Designing a minibinder against a gamma-glutamylcyclotransferase family protein

The target is a gamma-glutamylcyclotransferase family protein from a Planctomycetota bacterium.

Target sequence: MNPNDPLLLFVYGTLKRGERNHPLLMDEKYLGDTGTSPDYLLVDLGPYPGMVEKPLEGFSVQGELFEIPYKLIIELDKIEDAPFLFNLELITLADGSKAFSYLYKQSIEGGRILSEGVWQS

Starting minibinder sequence: MDLEELIKRANEEVSGMTYEEIEELAKSEQGEELVEKVKRSGSDEAIRQFIRFVNIFKKARELKQ

Folding the sequences together gives this model.
């Protein structure tokens, strides 16, 4: 693994194309639309969604896959208030491969579960 | 904090990485920028950013196995 090789980032919320934080990724390579394995919940939290783990009892969350450099994580962490509000973790995509994604790390109490697996502002 | 101390600290905090592997990361284009932030500020935040870079690289490397 070369330290200059890009990371794979799966985004499902405000970083998606057409959403308010997407400009942070505008210079990065878009790889296409994909979904997670059915091991997650997508929750509408008001101003943004959160994705949490729900092994074997979750849904496939739909999103977009990007290649990003390591240094971009510094900027993304600020937007996501990592590691407190969100944290960058490995997730499983529908094809069994892995990607990084920001998982929500606070209580989902009061949020609305999006059983369709899609969030739009 | 100097470079050797930073690498040693990262080595203590990130299991599964050798001193030499962390040194290679510190000398990479992206690592060098983070090391410079540690040198300029001496801040705990800058140190945490470097250690996070090492940890994310370790995780990314594990995906290629």
């Amino acid at each position: 693994m070369n330290p200059n090789d890009p990371l794979l980032l799966f985004v499902y919320g405000t970083l998606k194309r057409g959403e308010r934080n997407h400009p942070l990724l505008m210079d990065e390579k878009y790889l296409g639309d994909t979904g997670t394995s059915p091991d997650y919940l997508l929750v509408d939290l008001g101003p943004y969604p959160g994705m949490v783990e729900k092994p074997l009892e979750g849904f496939s969350v739909q999103g977009e896959l990007f290649e990003i450099p390591y240094k971009l994580i510094i900027e993304l962490d600020k937007i996501e208030d990592a590691p407190f509000l969100f944290n960058l973790e490995l997730i499983t995509l529908a094809d069994g491969s892995k990607a990084f994604s920001y998982l929500y790390k606070q209580s989902i109490e009061g949020g609305r579960i999006l059983s369709e697996g899609v969030w739009q502002s | 904090m100097d470079l050797e101390e930073l690498i040693k600290r990262a080595n203590e905090e990130v299991s599964g990485m050798t001193y030499e592997e962390i040194e290679e990361l510190a000398k990479s284009e992206q690592g060098e920028e983070l090391v410079e932030k540690v040198k300029r500020s001496g801040s705990d935040e800058a140190i945490r950013q470097f250690i996070r870079f090492v940890n994310i690289f370790k995780k990314a490397r594990e995906l290629k196995q």

Every structure and every outcome described here is computed; nothing has been measured in an assay.

Problem: The starting design is the first reference. Gln30 sits in the binder's helix 3. What does the mutation Gln30→Trp do?

Solution: It is predicted to destabilize the complex severely. In the reference, the Gln30 side chain hydrogen-bonds to the backbone of target residues Tyr70 and Lys71 and packs against Tyr70. The model cannot place the mutant with confidence, so its contacts are unknown. A likely reason is that the large, mostly nonpolar Trp replaces a small polar side chain. The reference is unchanged.

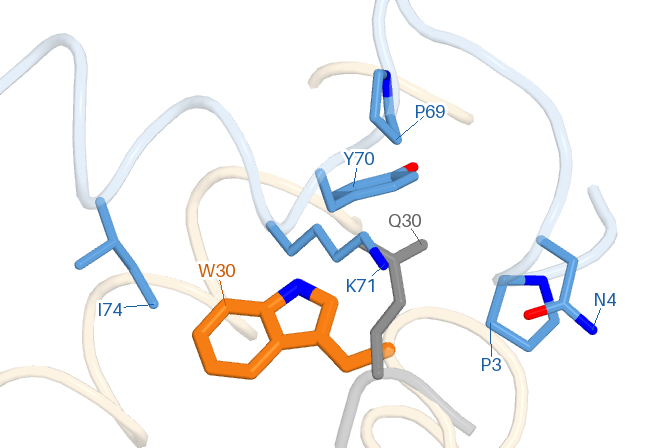
Gln30→Trp laid onto the earlier design's pose, with the old side chain in gray, the new one in orange and target residues Pro3, Asn4, Pro69, Tyr70, Lys71 and Ile74 in blue. These views use one predicted model apiece and draw its polar contacts as dashes; the text counts only contacts that most of the models share.

Problem: The same position takes an acidic side chain, Gln30→Asp. How does this mutant compare with the reference?

Solution: The mutation is predicted to be neutral. Asp30 still hydrogen-bonds to the backbone of the target's Tyr70, though no longer to that of Lys71, and it packs against both residues. Asp is small and polar like Gln, which probably explains why so much of the contact survives. The reference stays as it is.

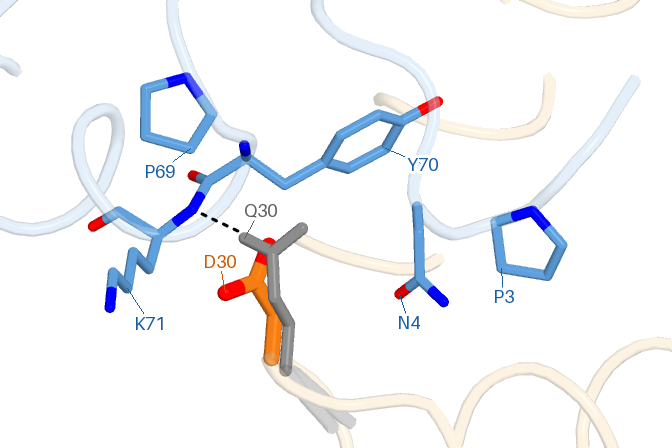
Gln30→Asp in close-up, with target residues Pro3, Asn4, Pro69, Tyr70 and Lys71.

Problem: Now position 30 receives a branched aliphatic residue, Gln30→Ile. What happens to predicted affinity?

Solution: Predicted affinity falls sharply, and the mutation is not kept. The reference's side-chain hydrogen bonds to the backbone of target Tyr70 and Lys71 have no counterpart here, since the model gives no trustworthy placement for Ile30. An aliphatic side chain cannot form hydrogen bonds, which may be the cost.

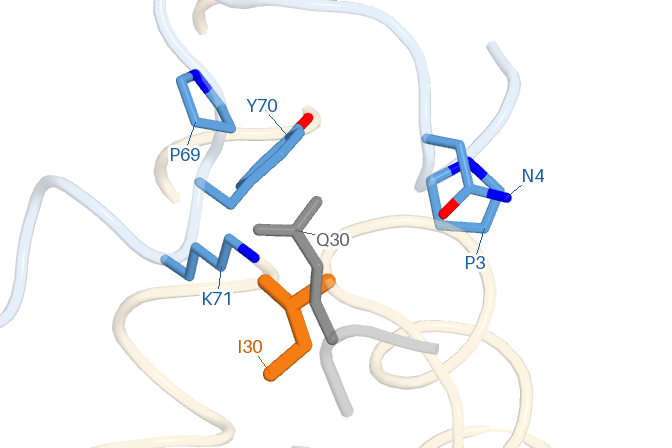
Gln30→Ile laid onto the earlier design's pose, with target residues Pro3, Asn4, Pro69, Tyr70 and Lys71.

Problem: Target Tyr70 is aromatic. Does an aromatic partner, Gln30→Phe, suit the binder's position 30?

Solution: This mutant is expected to reduce affinity by a large margin, so the reference holds. Gln30 offers both polar contact and packing at Tyr70; Phe30 could offer only packing, and the model does not settle on a pose that shows even that. The missing polarity is again a plausible cause.

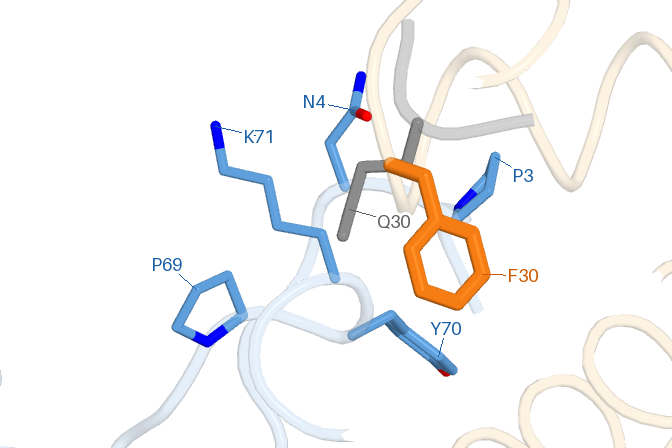
Gln30→Phe laid onto the earlier design's pose, with target residues Pro3, Asn4, Pro69, Tyr70 and Lys71.

Problem: Phe57 lies in the binder's helix 4. What follows from Phe57→Met?

Solution: The mutation is predicted to be beneficial, and it becomes part of the reference. Phe57 packs on target residues Met1, Asn2, Pro3 and Tyr70, whereas Met57 keeps only Pro3. Around it, binder Glu24 gains contact with Pro3, Leu25 with Met1, and Lys64 with Asp5, while Ile56 gives up Leu7 and Lys64 gives up Met1. Perhaps the slimmer, nonaromatic Met makes room for these neighbors.

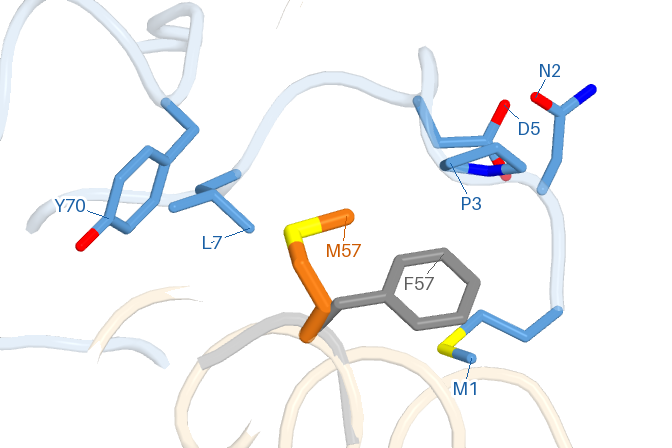
Phe57→Met in close-up, with target residues Met1, Asn2, Pro3, Asp5, Leu7 and Tyr70.

Problem: Arg52, also in helix 4, loses its charge in Arg52→Gln. Is the complex more or less stable?

Solution: Less stable, according to the prediction, and the reference keeps Arg52. That arginine forms a salt bridge with target Asp77 and a hydrogen bond to target Asn87. Gln52 makes only slight contact with Tyr70, Asp77, Asn87 and Leu88. A neutral side chain cannot form a salt bridge, the likeliest reason for the drop. Some contacts at the target's Pro3 also shift from Glu24, Leu25 and Ser28 to Gln30 and Phe53.

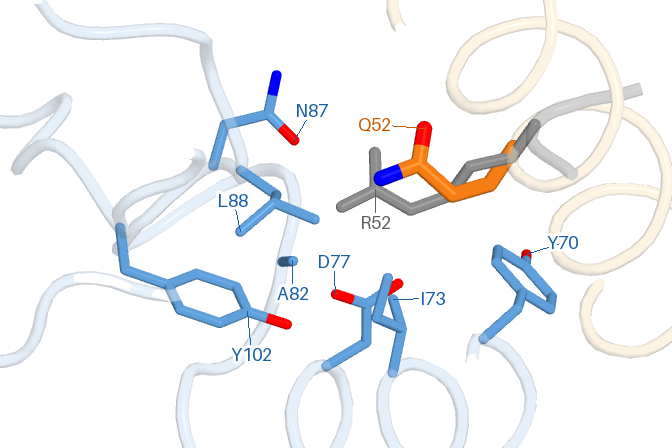
Arg52→Gln in close-up, with target residues Tyr70, Ile73, Asp77, Ala82, Asn87, Leu88 and Tyr102.

Problem: With Met57 now in the reference, position 30 is revisited through Gln30→Leu. What is the effect?

Solution: Strongly deleterious, by prediction; the mutation is dropped. Gln30 in this reference hydrogen-bonds through its side chain to the backbone of target Pro3 and Tyr70, and packs on Tyr70. Leu30 has no confidently modelled position. Leu is close to Gln in size, so the loss of polarity is the more likely difficulty.

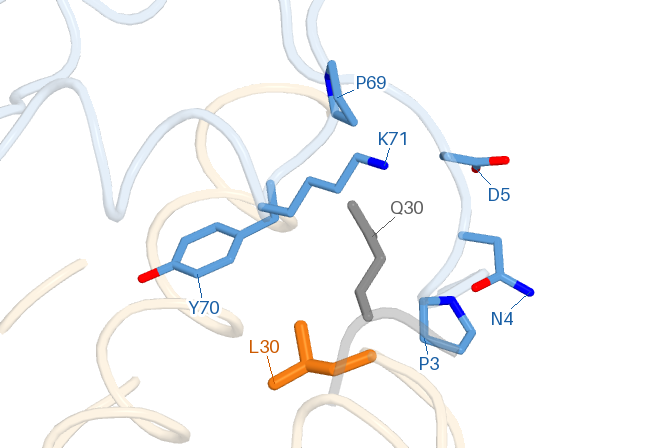
Gln30→Leu laid onto the earlier design's pose, with target residues Pro3, Asn4, Asp5, Pro69, Tyr70 and Lys71.

Problem: Two mutations arrive together: Leu34→Ile in helix 3 and Arg52→Phe in helix 4. How does the double mutant fare?

Solution: It is predicted to destabilize the complex greatly, and neither mutation is retained. In the reference, Leu34 packs on target Tyr70 and Ile74, and Arg52 holds Asp77 and Asn87. The mutant has no reliable pose. Phe52 cannot replace the charge that pairs with Asp77, which probably contributes, but the pair does not show how much each mutation matters.

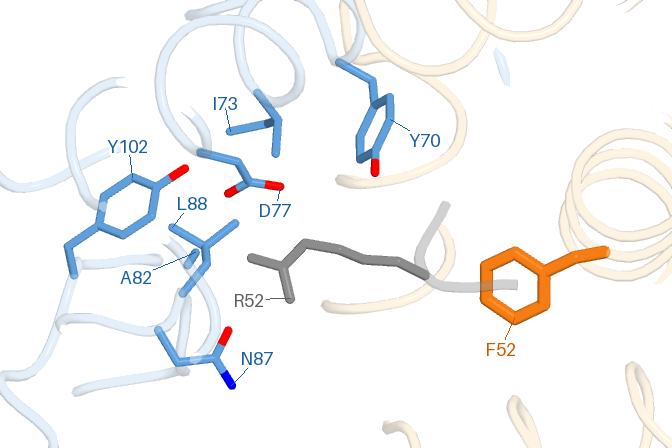
Arg52→Phe laid onto the earlier design's pose, with target residues Tyr70, Ile73, Asp77, Ala82, Asn87, Leu88 and Tyr102.

Problem: Consider Gln49→Arg with Arg61→Lys, both in helix 4. Does the pair change predicted affinity?

Solution: Hardly at all, so the reference remains. Residue 49 makes only slight contact with target Tyr70 before and after. Residue 61 packs on target Met1 either way, in keeping with the similar length and charge of Arg and Lys. Glu24 loses its contact with Pro3, without visible consequence.

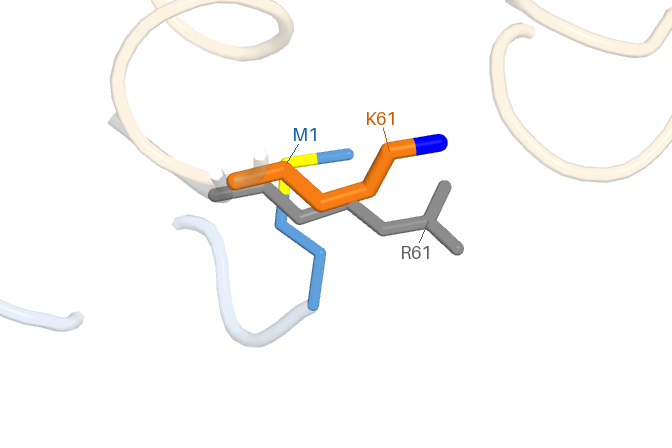
Arg61→Lys in close-up, with target residue Met1.

Problem: What if position 30 carries a long, positively charged side chain, Gln30→Arg?

Solution: The mutant is expected to reduce affinity, and Gln30 stays. Arg30 packs on target Tyr70 and Lys71 but makes none of the hydrogen bonds that Gln30 makes to the backbone of Pro3 and Tyr70. Placing a positive charge beside Lys71 may add to the penalty. Elsewhere, Phe53 gains Pro3, Leu63 gains Phe100 and Glu24 loses Pro3.

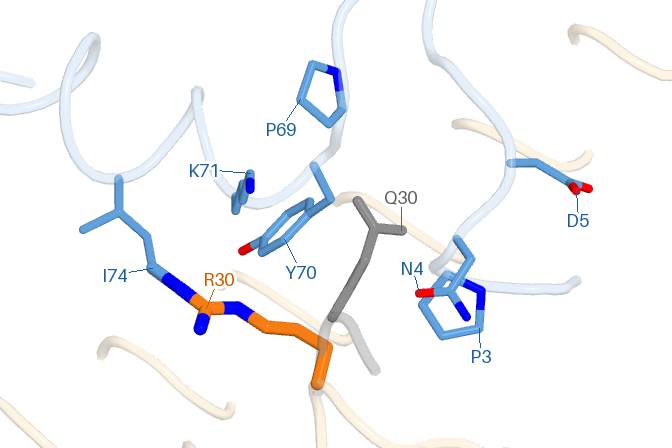
Gln30→Arg in close-up, with target residues Pro3, Asn4, Asp5, Pro69, Tyr70, Lys71 and Ile74.

Problem: Leu34→Tyr and Arg52→Lys are made together. Is the combination tolerated?

Solution: No; predicted affinity falls by a wide margin, and the reference is unchanged. Without a confident pose, it is unknown whether Lys52 still meets target Asp77 or what Tyr34 does near Tyr70 and Ile74. Lys keeps the positive charge, so charge loss cannot be the explanation. The bulkier Tyr34 is one suspect, though the two mutations are not separated.

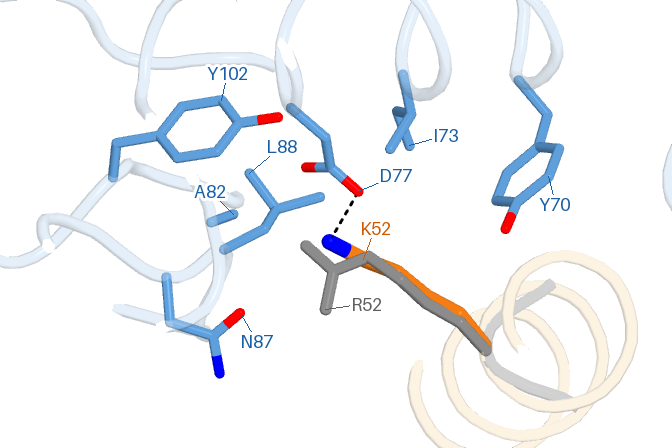
Arg52→Lys in close-up, with target residues Tyr70, Ile73, Asp77, Ala82, Asn87, Leu88 and Tyr102.

Problem: Met57 is replaced by a shorter, branched side chain, Met57→Val. What is predicted?

Solution: A strongly deleterious effect, so Met57 stays. Met57 packs on target Pro3; for Val57 the model offers no dependable contacts. Both residues are nonpolar, so the shorter reach of Val is a reasonable, unproven explanation.

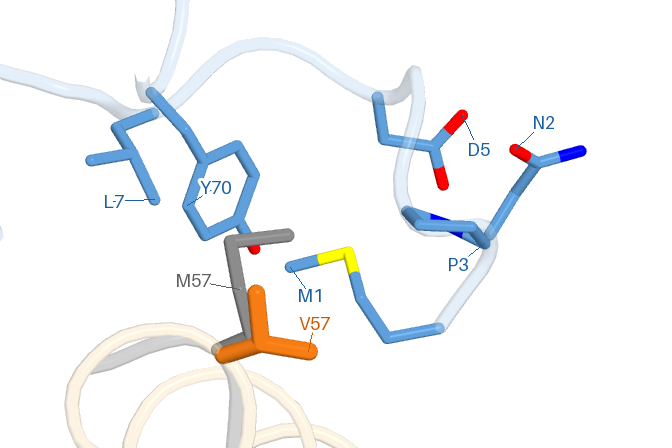
Met57→Val in close-up, with target residues Met1, Asn2, Pro3, Asp5, Leu7 and Tyr70.

Problem: Two helix 4 positions become larger aromatics or gain one: Phe53→Trp and Arg61→Phe. What is the joint effect?

Solution: The pair is predicted to be deleterious, and neither mutation is carried forward. Phe53 packs on target Tyr70 and its backbone hydrogen-bonds to that residue; Trp53 makes only slight contact with Pro3 and Tyr70. Phe61 still packs on Met1. Ile56 loses Tyr70, and Gln30 loses its hydrogen bond to the Pro3 backbone while gaining Lys71 and Ile74. Trp may be too large for position 53, but the test does not isolate it.

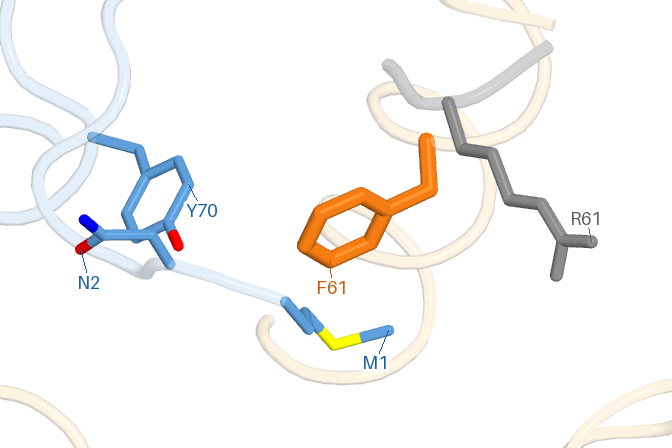
Arg61→Phe in close-up, with target residues Met1, Asn2 and Tyr70.

Problem: Lys37, in helix 3, is trimmed to a small side chain by Lys37→Ala. Does the complex suffer?

Solution: The mutation is predicted to be neutral, and the reference keeps Lys37. The lysine only grazes target Ile74, and Ala37 has no steady contact, so little is at stake. Small shifts occur elsewhere: Gln30 packs on Asn4 and hydrogen-bonds to it through its backbone, Ile56 gains Leu7, and Lys64 loses Asp5.

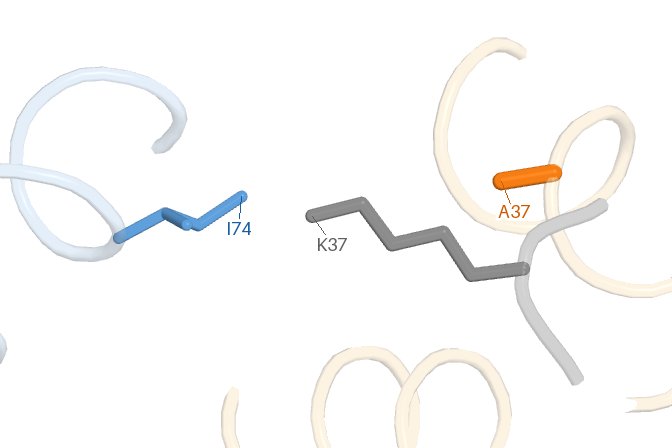
Lys37→Ala in close-up, with target residue Ile74.

Problem: Ala60 in helix 4 is exchanged for a longer polar residue, Ala60→Gln. Which way does affinity move?

Solution: Predicted affinity rises, and Gln60 joins Met57 in the reference. Ala60 packs on target Phe100; Gln60 instead packs on Leu7 and uses its side chain to hydrogen-bond to the backbone of Pro6. Its extra length and polarity plausibly allow this new contact. Gln30 loses its side-chain hydrogen bonds to Pro3 and Tyr70 but gains packing on Lys71, while Phe53 gains Pro3 and Glu24 loses it.

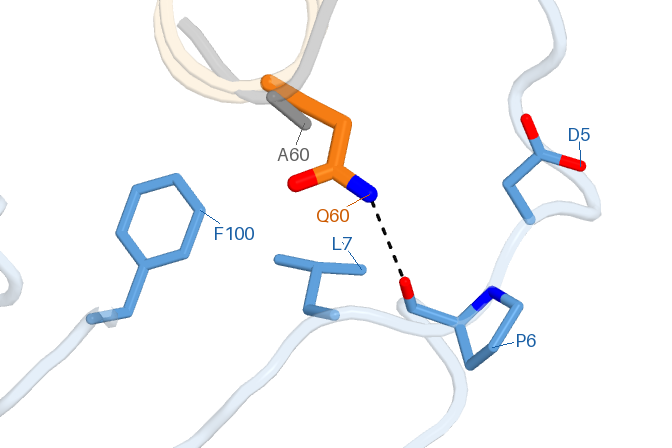
Ala60→Gln in close-up, with target residues Asp5, Pro6, Leu7 and Phe100.

Problem: Leu25, in helix 2, becomes polar through Leu25→Gln. What is the outcome?

Solution: The mutant is predicted to destabilize the complex severely, so Leu25 remains. Leu25 packs on target Met1 and Pro3, contact that Gln25 reduces to a slight touch, and binder Met17 also loses Met1. Polar Gln is probably a poorer match for these nonpolar target side chains.

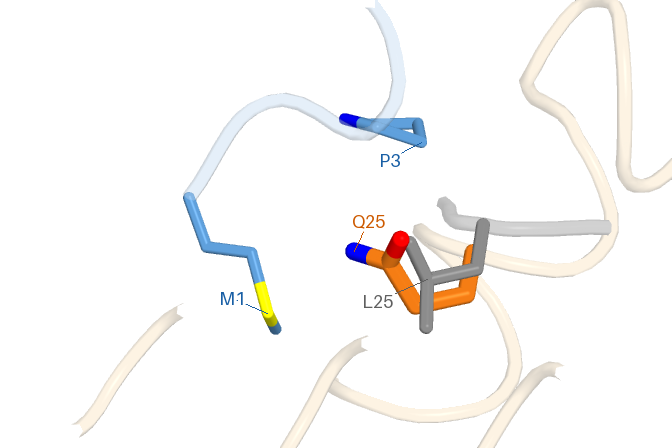
Leu25→Gln in close-up, with target residues Met1 and Pro3.

Problem: Arg48→Trp and Arg61→Lys, both in helix 4, are made together. What do they do to the reference?

Solution: They are expected to enhance affinity, and both enter the reference. Arg48 has no steady target contact, while Trp48 packs on target Pro83. Lys61 packs on Met1 just as Arg61 does. The new nonpolar contact from the large aromatic Trp is a likely source of the gain, although the pair is not tested separately.

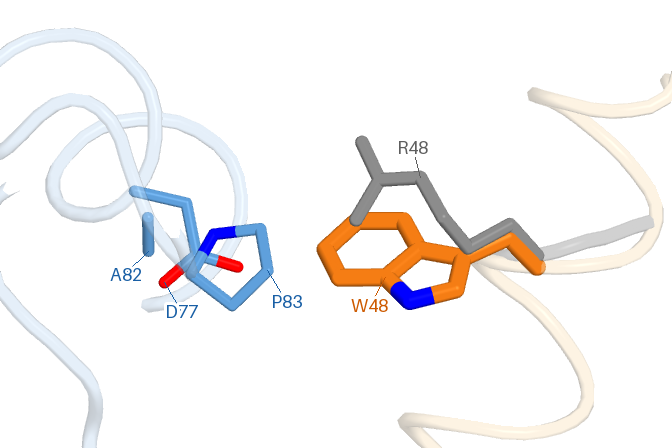
Arg48→Trp in close-up, with target residues Asp77, Ala82 and Pro83.

Problem: Gln30→Ile is tried again, now with Lys58→Met in helix 4. Does the updated reference accept it?

Solution: The double mutant is predicted to be strongly deleterious, and the reference is kept. Gln30 here packs on target Tyr70 and Lys71, while Lys58 has no steady contact. The model finds no confident pose for the mutant. Nonpolar Ile30 may again be unsuitable, as it is when tested alone, but a contribution from Met58 cannot be excluded.

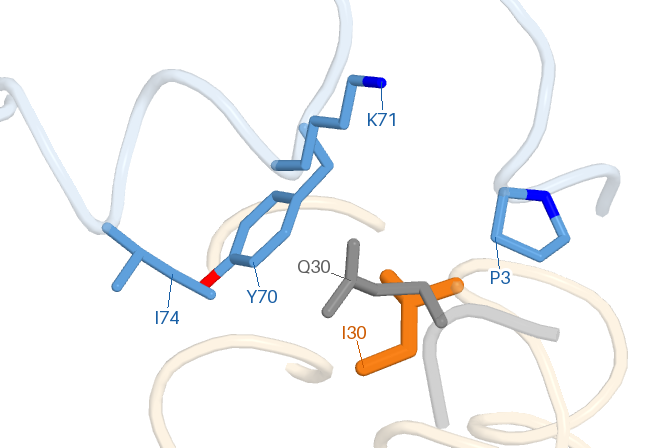
Gln30→Ile laid onto the earlier design's pose, with target residues Pro3, Tyr70, Lys71 and Ile74.

Problem: Lys39, in helix 3, is replaced in Lys39→Met. Is there any effect?

Solution: Essentially none is predicted, and the reference stands. Neither Lys39 nor Met39 makes steady contact with the target, which fits the neutral result.

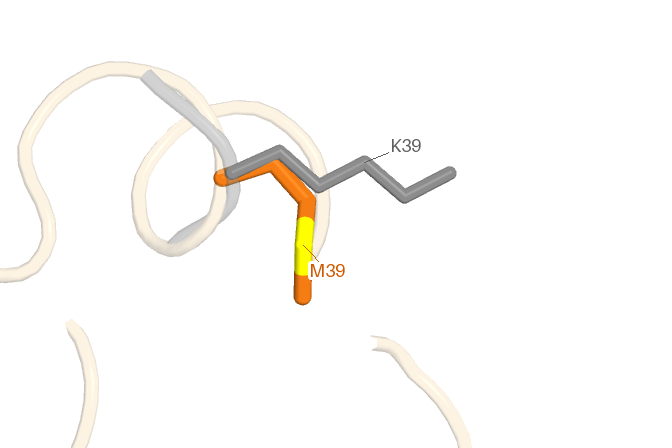
Lys39→Met in close-up, where no target residue is close enough to be drawn.

The last reference is the best design overall. It carries Phe57→Met, Ala60→Gln, Arg48→Trp and Arg61→Lys, and is predicted to be far better than the starting design.

Final minibinder sequence: MDLEELIKRANEEVSGMTYEEIEELAKSEQGEELVEKVKRSGSDEAIWQFIRFVNIMKKQKELKQ

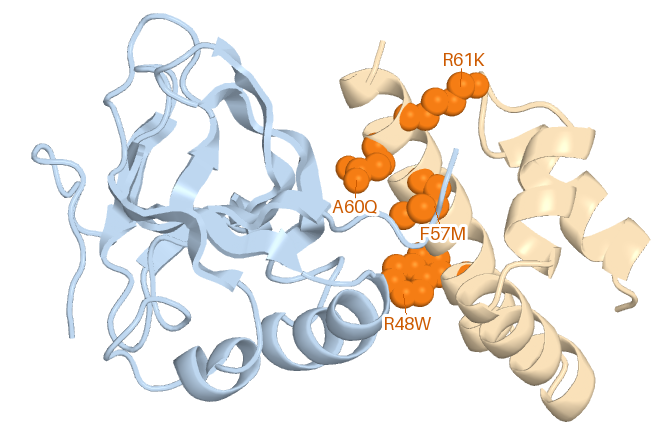
The whole final complex, with the target in pale blue, the binder in pale orange and the side chains that differ from the start as orange spheres.

What does this target want from a binder? The predictions favor a helix 4 that carries most of the interface. Position 52 favors Arg, which pairs with target Asp77 and reaches Asn87; the neutral Gln is worse, while Phe and Lys fail only in company with changes at Leu34. Position 57 favors Met over both Phe and the shorter Val. Position 60 favors Gln, which reaches the backbone of Pro6. Trp48 beside Pro83 looks helpful, and Lys61 serves about as well as Arg at Met1, though neither is tested alone. Phe53 is best left in place, with the caution that Trp53 is tested only alongside Phe61.

Outside helix 4, position 25 needs a nonpolar side chain such as Leu against target Met1 and Pro3. Position 30, near Tyr70 and Lys71, favors small polar residues: Gln and Asp score alike, Arg is worse, and Trp, Ile, Phe and Leu are much worse. Positions 37 and 39 matter little in the changes tried. The main things to avoid are nonpolar residues at position 30, a polar one at 25 and loss of charge at 52.